The surface to be bound on this bacterial DUF433 domain-containing protein mixes acidic side chains with nonpolar and small polar ones, spread over helices and loops. An antibody Fv has to cover the greasy parts while leaving the carboxylates with water or a suitable partner. All structures and outcomes described here come from computation, and none has been measured.

Target sequence: MESLLQRITIDPDICHGKPTIRGLRYPVENMLELLASGMTIDELIVDYPDLEKEDFLACLEYAAKLTQIKSIYKFAS

Starting Fv: VH: EVQLVESGGGLIQPGGSLRLSCAASGLTISKYNMSWVRQAPGKGLEWVSVLYGSGRTYYAGSVKGRFTISRDNSKNTLYLQMNSLRAEDTAVYYCARTKGASQLIVWGQGTTVTVSS VL: DIQMTQSPSSLSASVGDRVTITCRASQSVSMFFNWYQQKPGKAPKLLIYAADSLQSGVPSRFSGSGSGTDFTLTISSLQPEDFATYYCQQFSSSGTLTFGPGTKVDIK

Predicted structure:
Amino acid sequence: MESLLQRITIDPDICHGKPTIRGLRYPVENMLELLASGMTIDELIVDYPDLEKEDFLACLEYAAKLTQIKSIYKFAS
Amino acid sequence: EVQLVESGGGLIQPGGSLRLSCAASGLTISKYNMSWVRQAPGKGLEWVSVLYGSGRTYYAGSVKGRFTISRDNSKNTLYLQMNSLRAEDTAVYYCARTKGASQLIVWGQGTTVTVSS
Amino acid sequence: DIQMTQSPSSLSASVGDRVTITCRASQSVSMFFNWYQQKPGKAPKLLIYAADSLQSGVPSRFSGSGSGTDFTLTISSLQPEDFATYYCQQFSSSGTLTFGPGTKVDIK
Repeated sequence: MESLLQRITIDPDICHGKPTIRGLRYPVENMLELLASGMTIDELIVDYPDLEKEDFLACLEYAAKLTQIKSIYKFAS
Repeated sequence: EVQLVESGGGLIQPGGSLRLSCAASGLTISKYNMSWVRQAPGKGLEWVSVLYGSGRTYYAGSVKGRFTISRDNSKNTLYLQMNSLRAEDTAVYYCARTKGASQLIVWGQGTTVTVSS
Repeated sequence: DIQMTQSPSSLSASVGDRVTITCRASQSVSMFFNWYQQKPGKAPKLLIYAADSLQSGVPSRFSGSGSGTDFTLTISSLQPEDFATYYCQQFSSSGTLTFGPGTKVDIK
């Protein structure tokens, strides 16, 4: 299946080059912070009607990829 | 038109209790995150609490354990139960609709709480 | 804990002036950074969200910028209705919000 990561954009003119959703001024890090604060995707779609469920899943997939830094285990003494 | 109207403020002695109400029209409170923000006389804004549509709550450290945010969906009304009141709780209290967790996009007119012996 | 400062605490300006208000956080904060306007005896009003995005119905003379620790609100040409106090505000994923102490803008 094609990755939802295609929804993640990096444009130096948008949000200081931070990862954003589909070229919109929604930084991935901010969407992840809203999820971490305990908002559900259903609640987020009500507040952000220009976003959809797949956008938040894309943010989660992006974060999941970032947590796959296996080299951290190699630095543990 | 969305309106938020606070009530229940007044004069109370230290150690006392008050319940503030925020009646909403033009929006369904249970769908959204709702916050209380206060402003002491001549001072800046201070966030107090938030109630998420899901029921999750957060409190500022200065009020945690003393204040309880809640709602009654049948009355479309947000509440702030304030116990063990102190002089530093003296303020105008605003309710606000919170977009996401960060944006206070609709505000009420405020209700005044004075805590004085 | 994140502490917020605003500079200046107050200013006097003439209609037509360019006004710049700065806010500094004690440590780096996310782009969930907002600006509010409050007129005497009134509730605050959201002006800028996400550091640089204009809230619906807010005049284009207002703009925001910044990231990390330093954020700026600019009024390109001050109007009589802009005399107010301005607050910055940040959000933490711990669920808490913090306002700056405010900047009062008075007519000269």

Residues are numbered sequentially along each chain, not by an antibody scheme. In the starting model, CDR-H2 lies against target Ser37, Gly38, Met39 and Glu43, while CDR-H3 meets target Asp47 and Tyr48. The light chain covers target Asn30, Glu33 and Leu34. Each mutant is built on and compared with the incumbent, the best design so far, which at first is this Fv.

Heavy-chain Gly100Glu gives a large predicted loss. The glycine, in CDR-H3, hydrogen-bonds through its backbone to target Asp47, and the mutant has no reliable pose. A carboxylate so near that aspartate would plausibly be repelled.

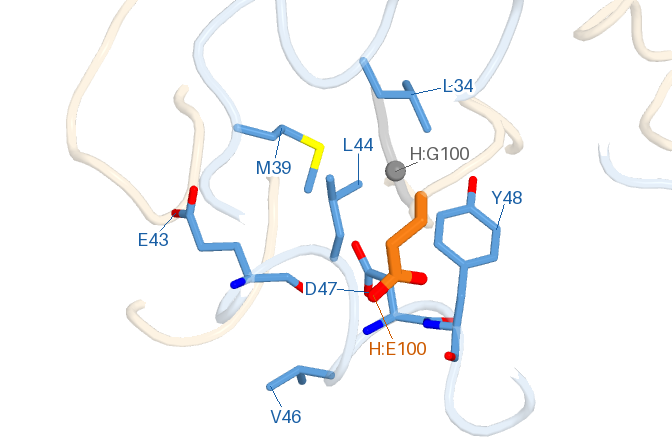
Heavy-chain Gly100Glu overlaid on the earlier pose near target Asp47 and Tyr48, with the old residue gray, the new one orange and target residues blue. Here and below, any dashes link polar atoms that lie close in one sampled model; the text goes by what most predictions agree on, which may be fewer bonds.

Heavy-chain Asn33Ile + Gly53Asn + Ala101Leu underperforms badly in silico. Asn33 (CDR-H1) and Ala101 (CDR-H3) only graze the region around target Met39, while the Gly53 backbone (CDR-H2) bonds to target Glu43. The mutant cannot be placed with confidence, and no single substitution can be blamed.

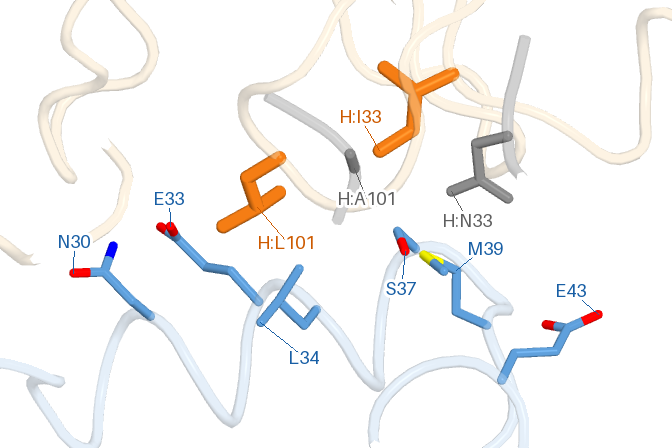
Heavy-chain Ala101Leu and Asn33Ile with target Leu34, Ser37, Met39 and Glu43.

Heavy-chain Lys99Asp is predicted to impair binding severely. This CDR-H3 lysine rests against target Asp47 and Tyr48. Aspartate shortens the side chain and reverses its charge beside an acid, which may be why no dependable pose emerges.

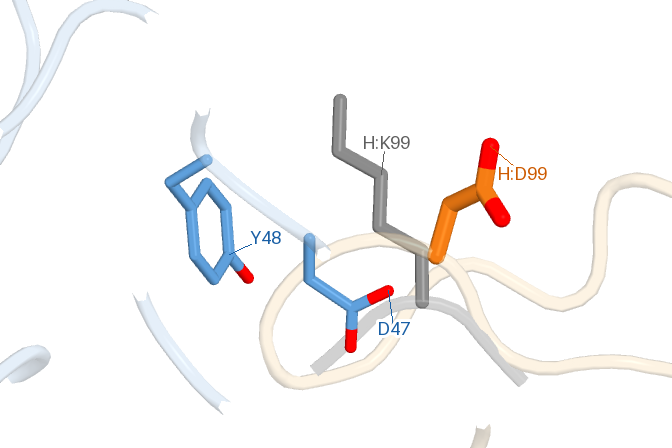
Heavy-chain Lys99Asp overlaid on the earlier pose, with target Asp47 and Tyr48.

Heavy-chain Asn33Leu is computed to be favorable. Where asparagine hardly reaches target Met39 and Glu43, leucine packs against both, as suits a nonpolar side chain beside methionine. Heavy-chain Tyr52 adds a bond to the target Ser37 backbone and contact with Glu43, and heavy-chain Ala101 settles against Met39. These apparently outweigh the lost hydrogen bond from light-chain Ser30 to target Glu33 and salt bridge from light-chain Asp52 to target Arg25. This mutant becomes the incumbent.

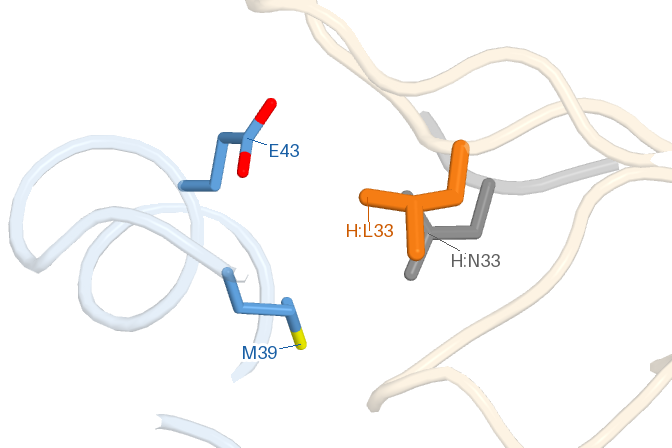
Heavy-chain Asn33Leu with target Met39 and Glu43.

With heavy-chain Leu33Glu, the predicted loss is large. Glutamate still touches target Met39 but brings its charge close to target Glu43 and Asp47, and heavy-chain Tyr52 gives up its recent gains. The two light-chain polar contacts return, yet seem unable to offset the likely repulsion.

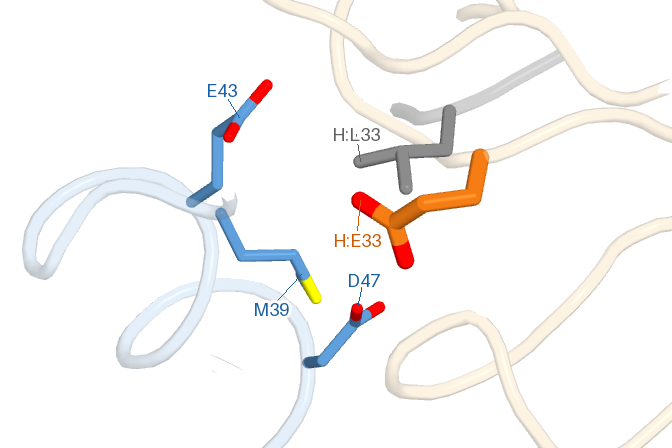
Heavy-chain Leu33Glu with target Met39, Glu43 and Asp47.

Heavy-chain Leu33Gly + Tyr52Leu + light-chain Phe91Leu is computed to be strongly unfavorable. Glycine abandons the packing on target Met39, Leu52 lacks tyrosine's hydrogen bonds to target Ser37, and Leu91 in CDR-L3 no longer holds target Leu34 and Ser37. All three side chains shrink, and their separate costs are unknown.

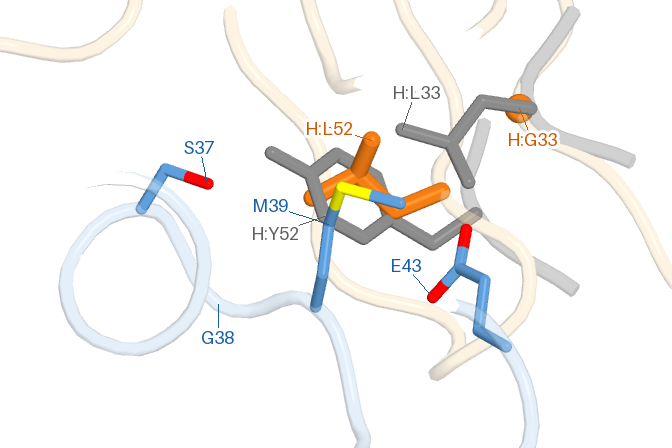
Heavy-chain Tyr52Leu and Leu33Gly with target Ser37, Gly38, Met39 and Glu43.

Heavy-chain Gly53Lys falls far behind the incumbent in silico. Lysine packs on target Gly38 and bonds to its backbone, but glycine's backbone bond to target Glu43 disappears, as does the bond from heavy-chain Tyr52 to the target Ser37 backbone. The loop probably sits best without a side chain here.

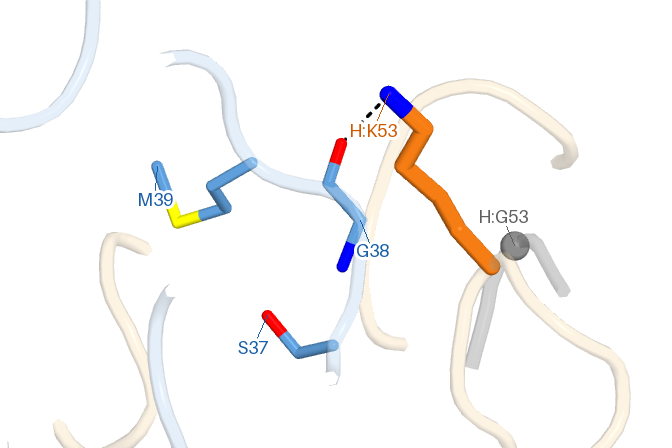
Heavy-chain Gly53Lys with target Ser37, Gly38 and Met39, the old binder overlaid on the new pose.

Heavy-chain Tyr52Trp brings a steep predicted loss. Tryptophan covers target Ser37, Gly38 and Met39, but loses both hydrogen bonds to Ser37 and the contact with target Glu43. A larger ring appears to be no replacement for a well-placed hydroxyl.

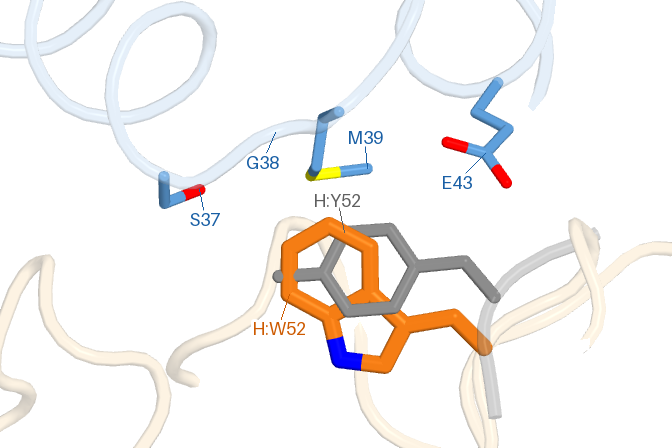
Heavy-chain Tyr52Trp with target Ser37, Gly38, Met39 and Glu43.

Heavy-chain Arg56Asn + Ala101Pro + light-chain Phe91Tyr underperforms in silico. Asn56 in CDR-H2 nearly lets go of target Gly38, Pro101 trades target Met39 for Leu34 and Ser37, and Tyr91 keeps Ser37 but loses Leu34. Heavy-chain Tyr52 also drops a bond to Ser37, so several changes could be responsible.

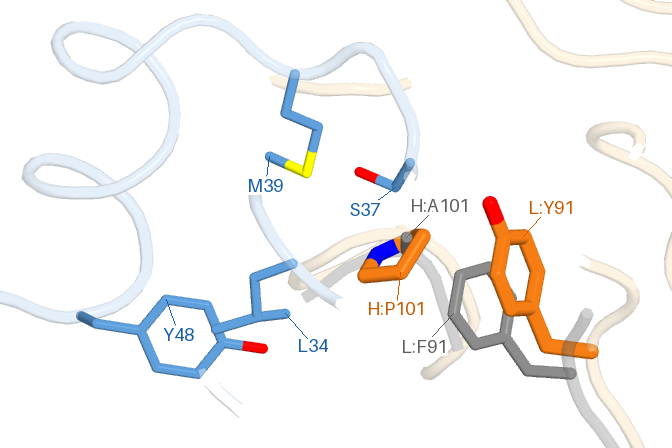
Heavy-chain Ala101Pro and light-chain Phe91Tyr with target Leu34, Ser37 and Met39.

Heavy-chain Leu33Phe + Ser54Gln + Arg56Asn is predicted to impair binding greatly. Phe33 retains target Met39 and Glu43, and Gln54 keeps the backbone bond to Glu43 while reaching target Thr40. However, Asn56 only brushes target Gly38, and heavy-chain Tyr52 and light-chain Phe32 and Phe91 each lose a contact. The added bulk may disturb the overall fit.

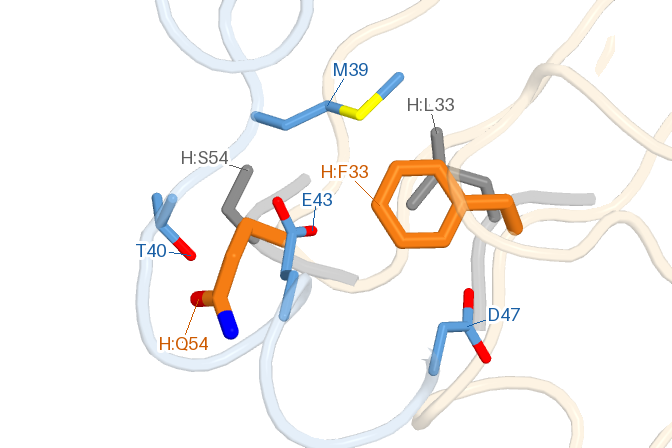
Heavy-chain Leu33Phe and Ser54Gln with target Met39, Thr40 and Glu43.

Heavy-chain Arg56Leu + light-chain Ser30Asn + Ser93Thr outperforms the incumbent in silico. Leu56 covers target Gly38 as arginine does, and Asn30 in CDR-L1, like serine, scarcely meets target Glu33. In CDR-L3, Thr93 packs on Glu33 in place of serine's backbone bond with target Ser37. These modest changes do not single out a cause, and all three are carried forward.

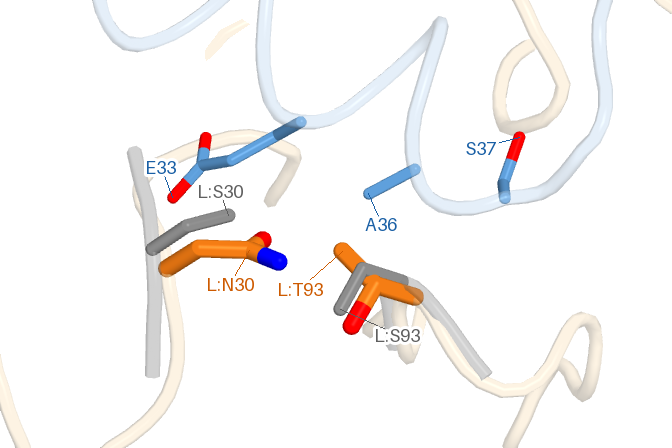
Light-chain Ser93Thr and Ser30Asn with target Glu33, Ala36 and Ser37.

Heavy-chain Tyr52Leu, now alone, is computed to be highly unfavorable. Leucine keeps target Gly38 and Met39 but cannot bond to Ser37, and heavy-chain Leu33, Lys99 and Ala101 each shed a contact. New light-chain contacts do not compensate. As with tryptophan, the result suggests that the tyrosine's hydrogen bonding matters.

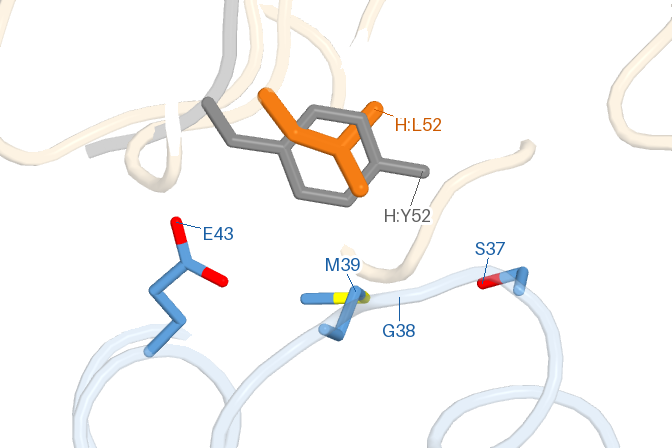
Heavy-chain Tyr52Leu with target Ser37, Gly38, Met39 and Glu43.

The reversion heavy-chain Leu33Asn produces a large predicted loss. Asparagine again makes only faint contact with target Met39 and Glu43, and the contacts that heavy-chain Tyr52 and Ala101 gained alongside leucine vanish. Leucine thus seems to help seat its neighbors too.

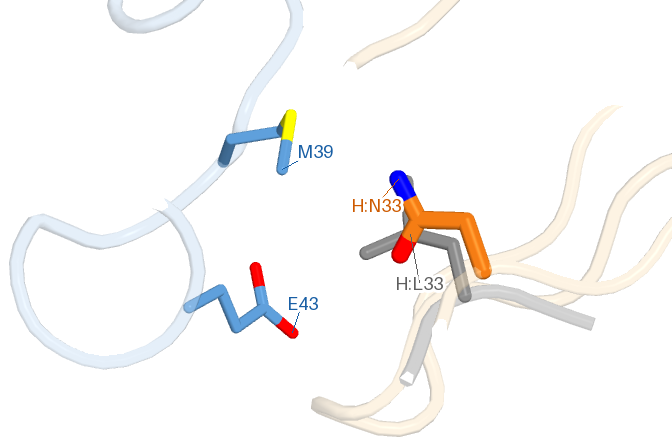
Heavy-chain Leu33Asn with target Met39 and Glu43.

Heavy-chain Gly100Pro underperforms by a wide margin in silico. Proline touches target Leu34, Met39, Leu44, Asp47 and Tyr48, but has no amide hydrogen to donate, and the backbone bond to Asp47 is gone. Heavy-chain Leu33 and Tyr52 also lose target Glu43, so the new packing likely comes at the expense of the existing fit.

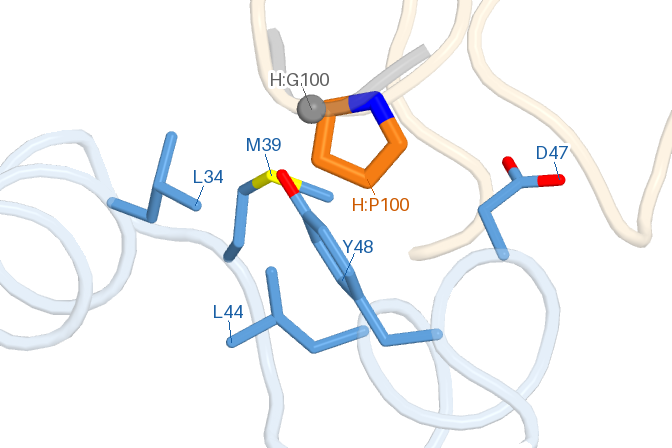
Heavy-chain Gly100Pro with target Leu34, Met39, Leu44, Asp47 and Tyr48.

For heavy-chain Lys99Glu, predicted binding is sharply impaired. Lysine's contacts with target Asp47 and Tyr48 give way to an uncertain pose. Since the longer acid fares as poorly as aspartate, charge is a likelier explanation than reach.

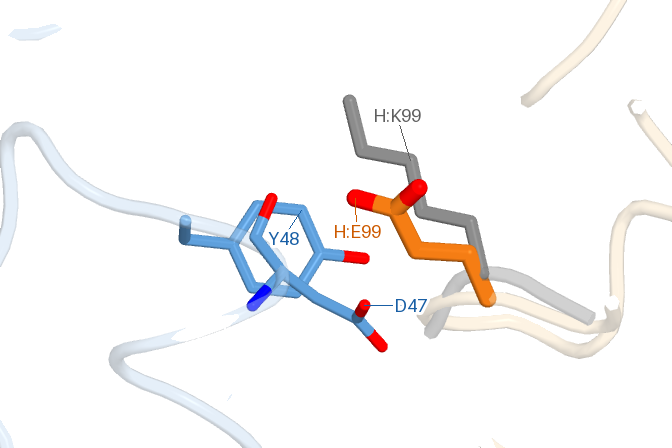
Heavy-chain Lys99Glu overlaid on the earlier pose, with target Asp47 and Tyr48.

Heavy-chain Leu33Phe by itself gives a large predicted loss. The ring keeps target Met39 and Glu43 and extends to Asp47, but heavy-chain Tyr52 loses a bond to target Ser37 and its packing on Glu43. The position appears to need leucine's size and shape as well as its nonpolar character.

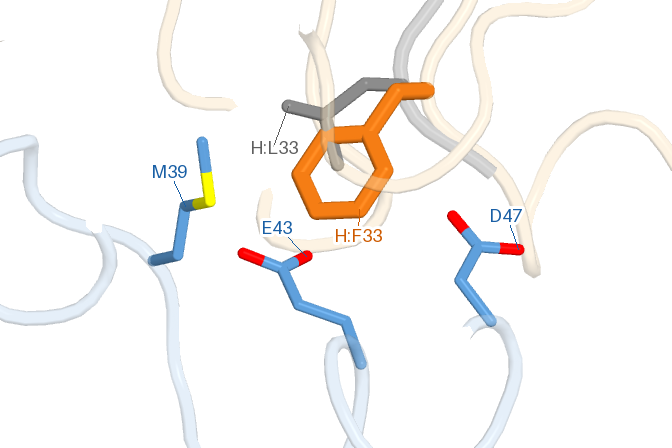
Heavy-chain Leu33Phe with target Met39, Glu43 and Asp47.

Light-chain Phe32His is predicted to improve binding. In CDR-L1, histidine preserves phenylalanine's packing on target Asn30, Glu33 and Leu34, and adds hydrogen bonds to Glu33 and the Asn30 backbone. Light-chain Thr93 also reaches target Ala36. A ring with polar nitrogens seems well matched to this partly polar helix face, and the mutant takes over as incumbent.

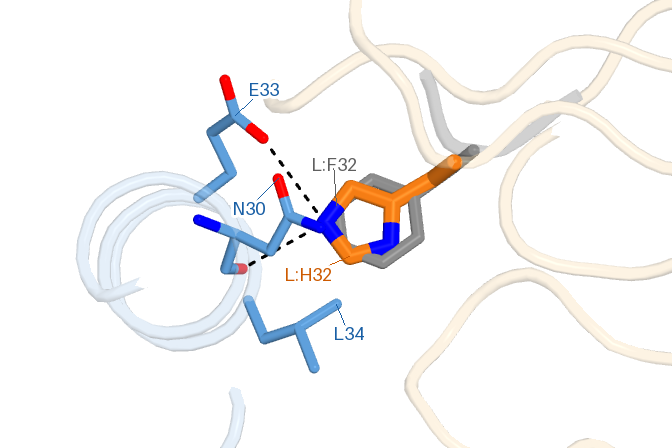
Light-chain Phe32His with target Asn30, Glu33 and Leu34.

Heavy-chain Gly100Arg is computed to be unfavorable. Arginine keeps the backbone bond to target Asp47, adds a bond to that residue's backbone and packs on Asp47 and Tyr48. Heavy-chain Lys99, however, loses target Tyr48. Together with glutamate and proline, this suggests there is little room for a side chain here, even one of complementary charge.

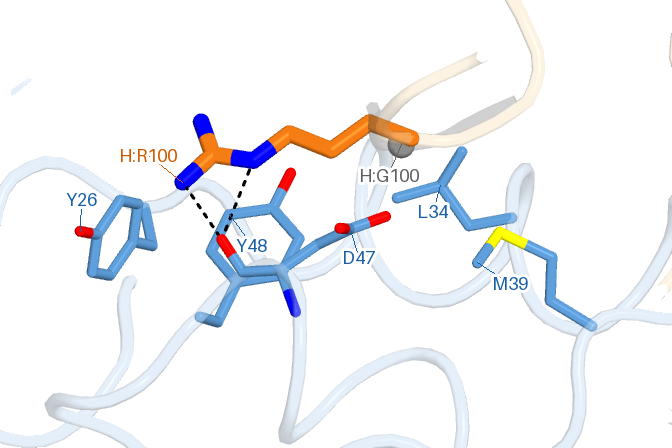
Heavy-chain Gly100Arg with target Leu34, Met39, Asp47 and Tyr48.

The best design carries heavy-chain Asn33Leu + Arg56Leu and light-chain Ser30Asn + Phe32His + Ser93Thr. It far outperforms the starting Fv in silico, and its interface is modelled with confidence.

Final Fv: VH: EVQLVESGGGLIQPGGSLRLSCAASGLTISKYLMSWVRQAPGKGLEWVSVLYGSGLTYYAGSVKGRFTISRDNSKNTLYLQMNSLRAEDTAVYYCARTKGASQLIVWGQGTTVTVSS VL: DIQMTQSPSSLSASVGDRVTITCRASQSVNMHFNWYQQKPGKAPKLLIYAADSLQSGVPSRFSGSGSGTDFTLTISSLQPEDFATYYCQQFSTSGTLTFGPGTKVDIK

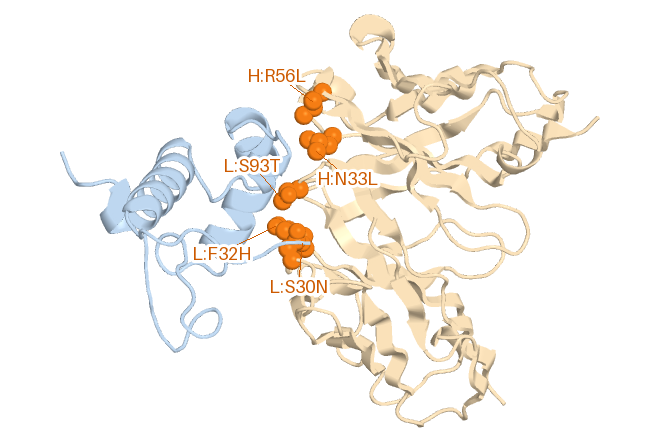
The final complex, with the target pale blue, the binder pale orange and side chains that differ from the start as orange spheres.

Against this target, the predictions favor a mid-sized nonpolar side chain, leucine, at heavy-chain 33 over target Met39, next to heavy-chain Tyr52 hydrogen-bonding to target Ser37. They favor glycine at heavy-chain 53 and 100, whose backbones bond to target Glu43 and Asp47. Heavy-chain Lys99 supplies positive charge near Asp47, as does the salt-bridging heavy-chain Arg97, which is never varied. On the light chain, His32 offers both packing and hydrogen bonds to target Asn30 and Glu33. Heavy-chain Leu56 and light-chain Asn30 and Thr93 are supported only as a group.

The predictions disfavor acids at heavy-chain 33, 99 and 100, the other side chains tried at the two glycines, and extra bulk that unsettles heavy-chain Tyr52. In these models, added contacts tend to help when the hydrogen bonds and packing around target Ser37, Glu43, Asp47 and Tyr48 stay intact.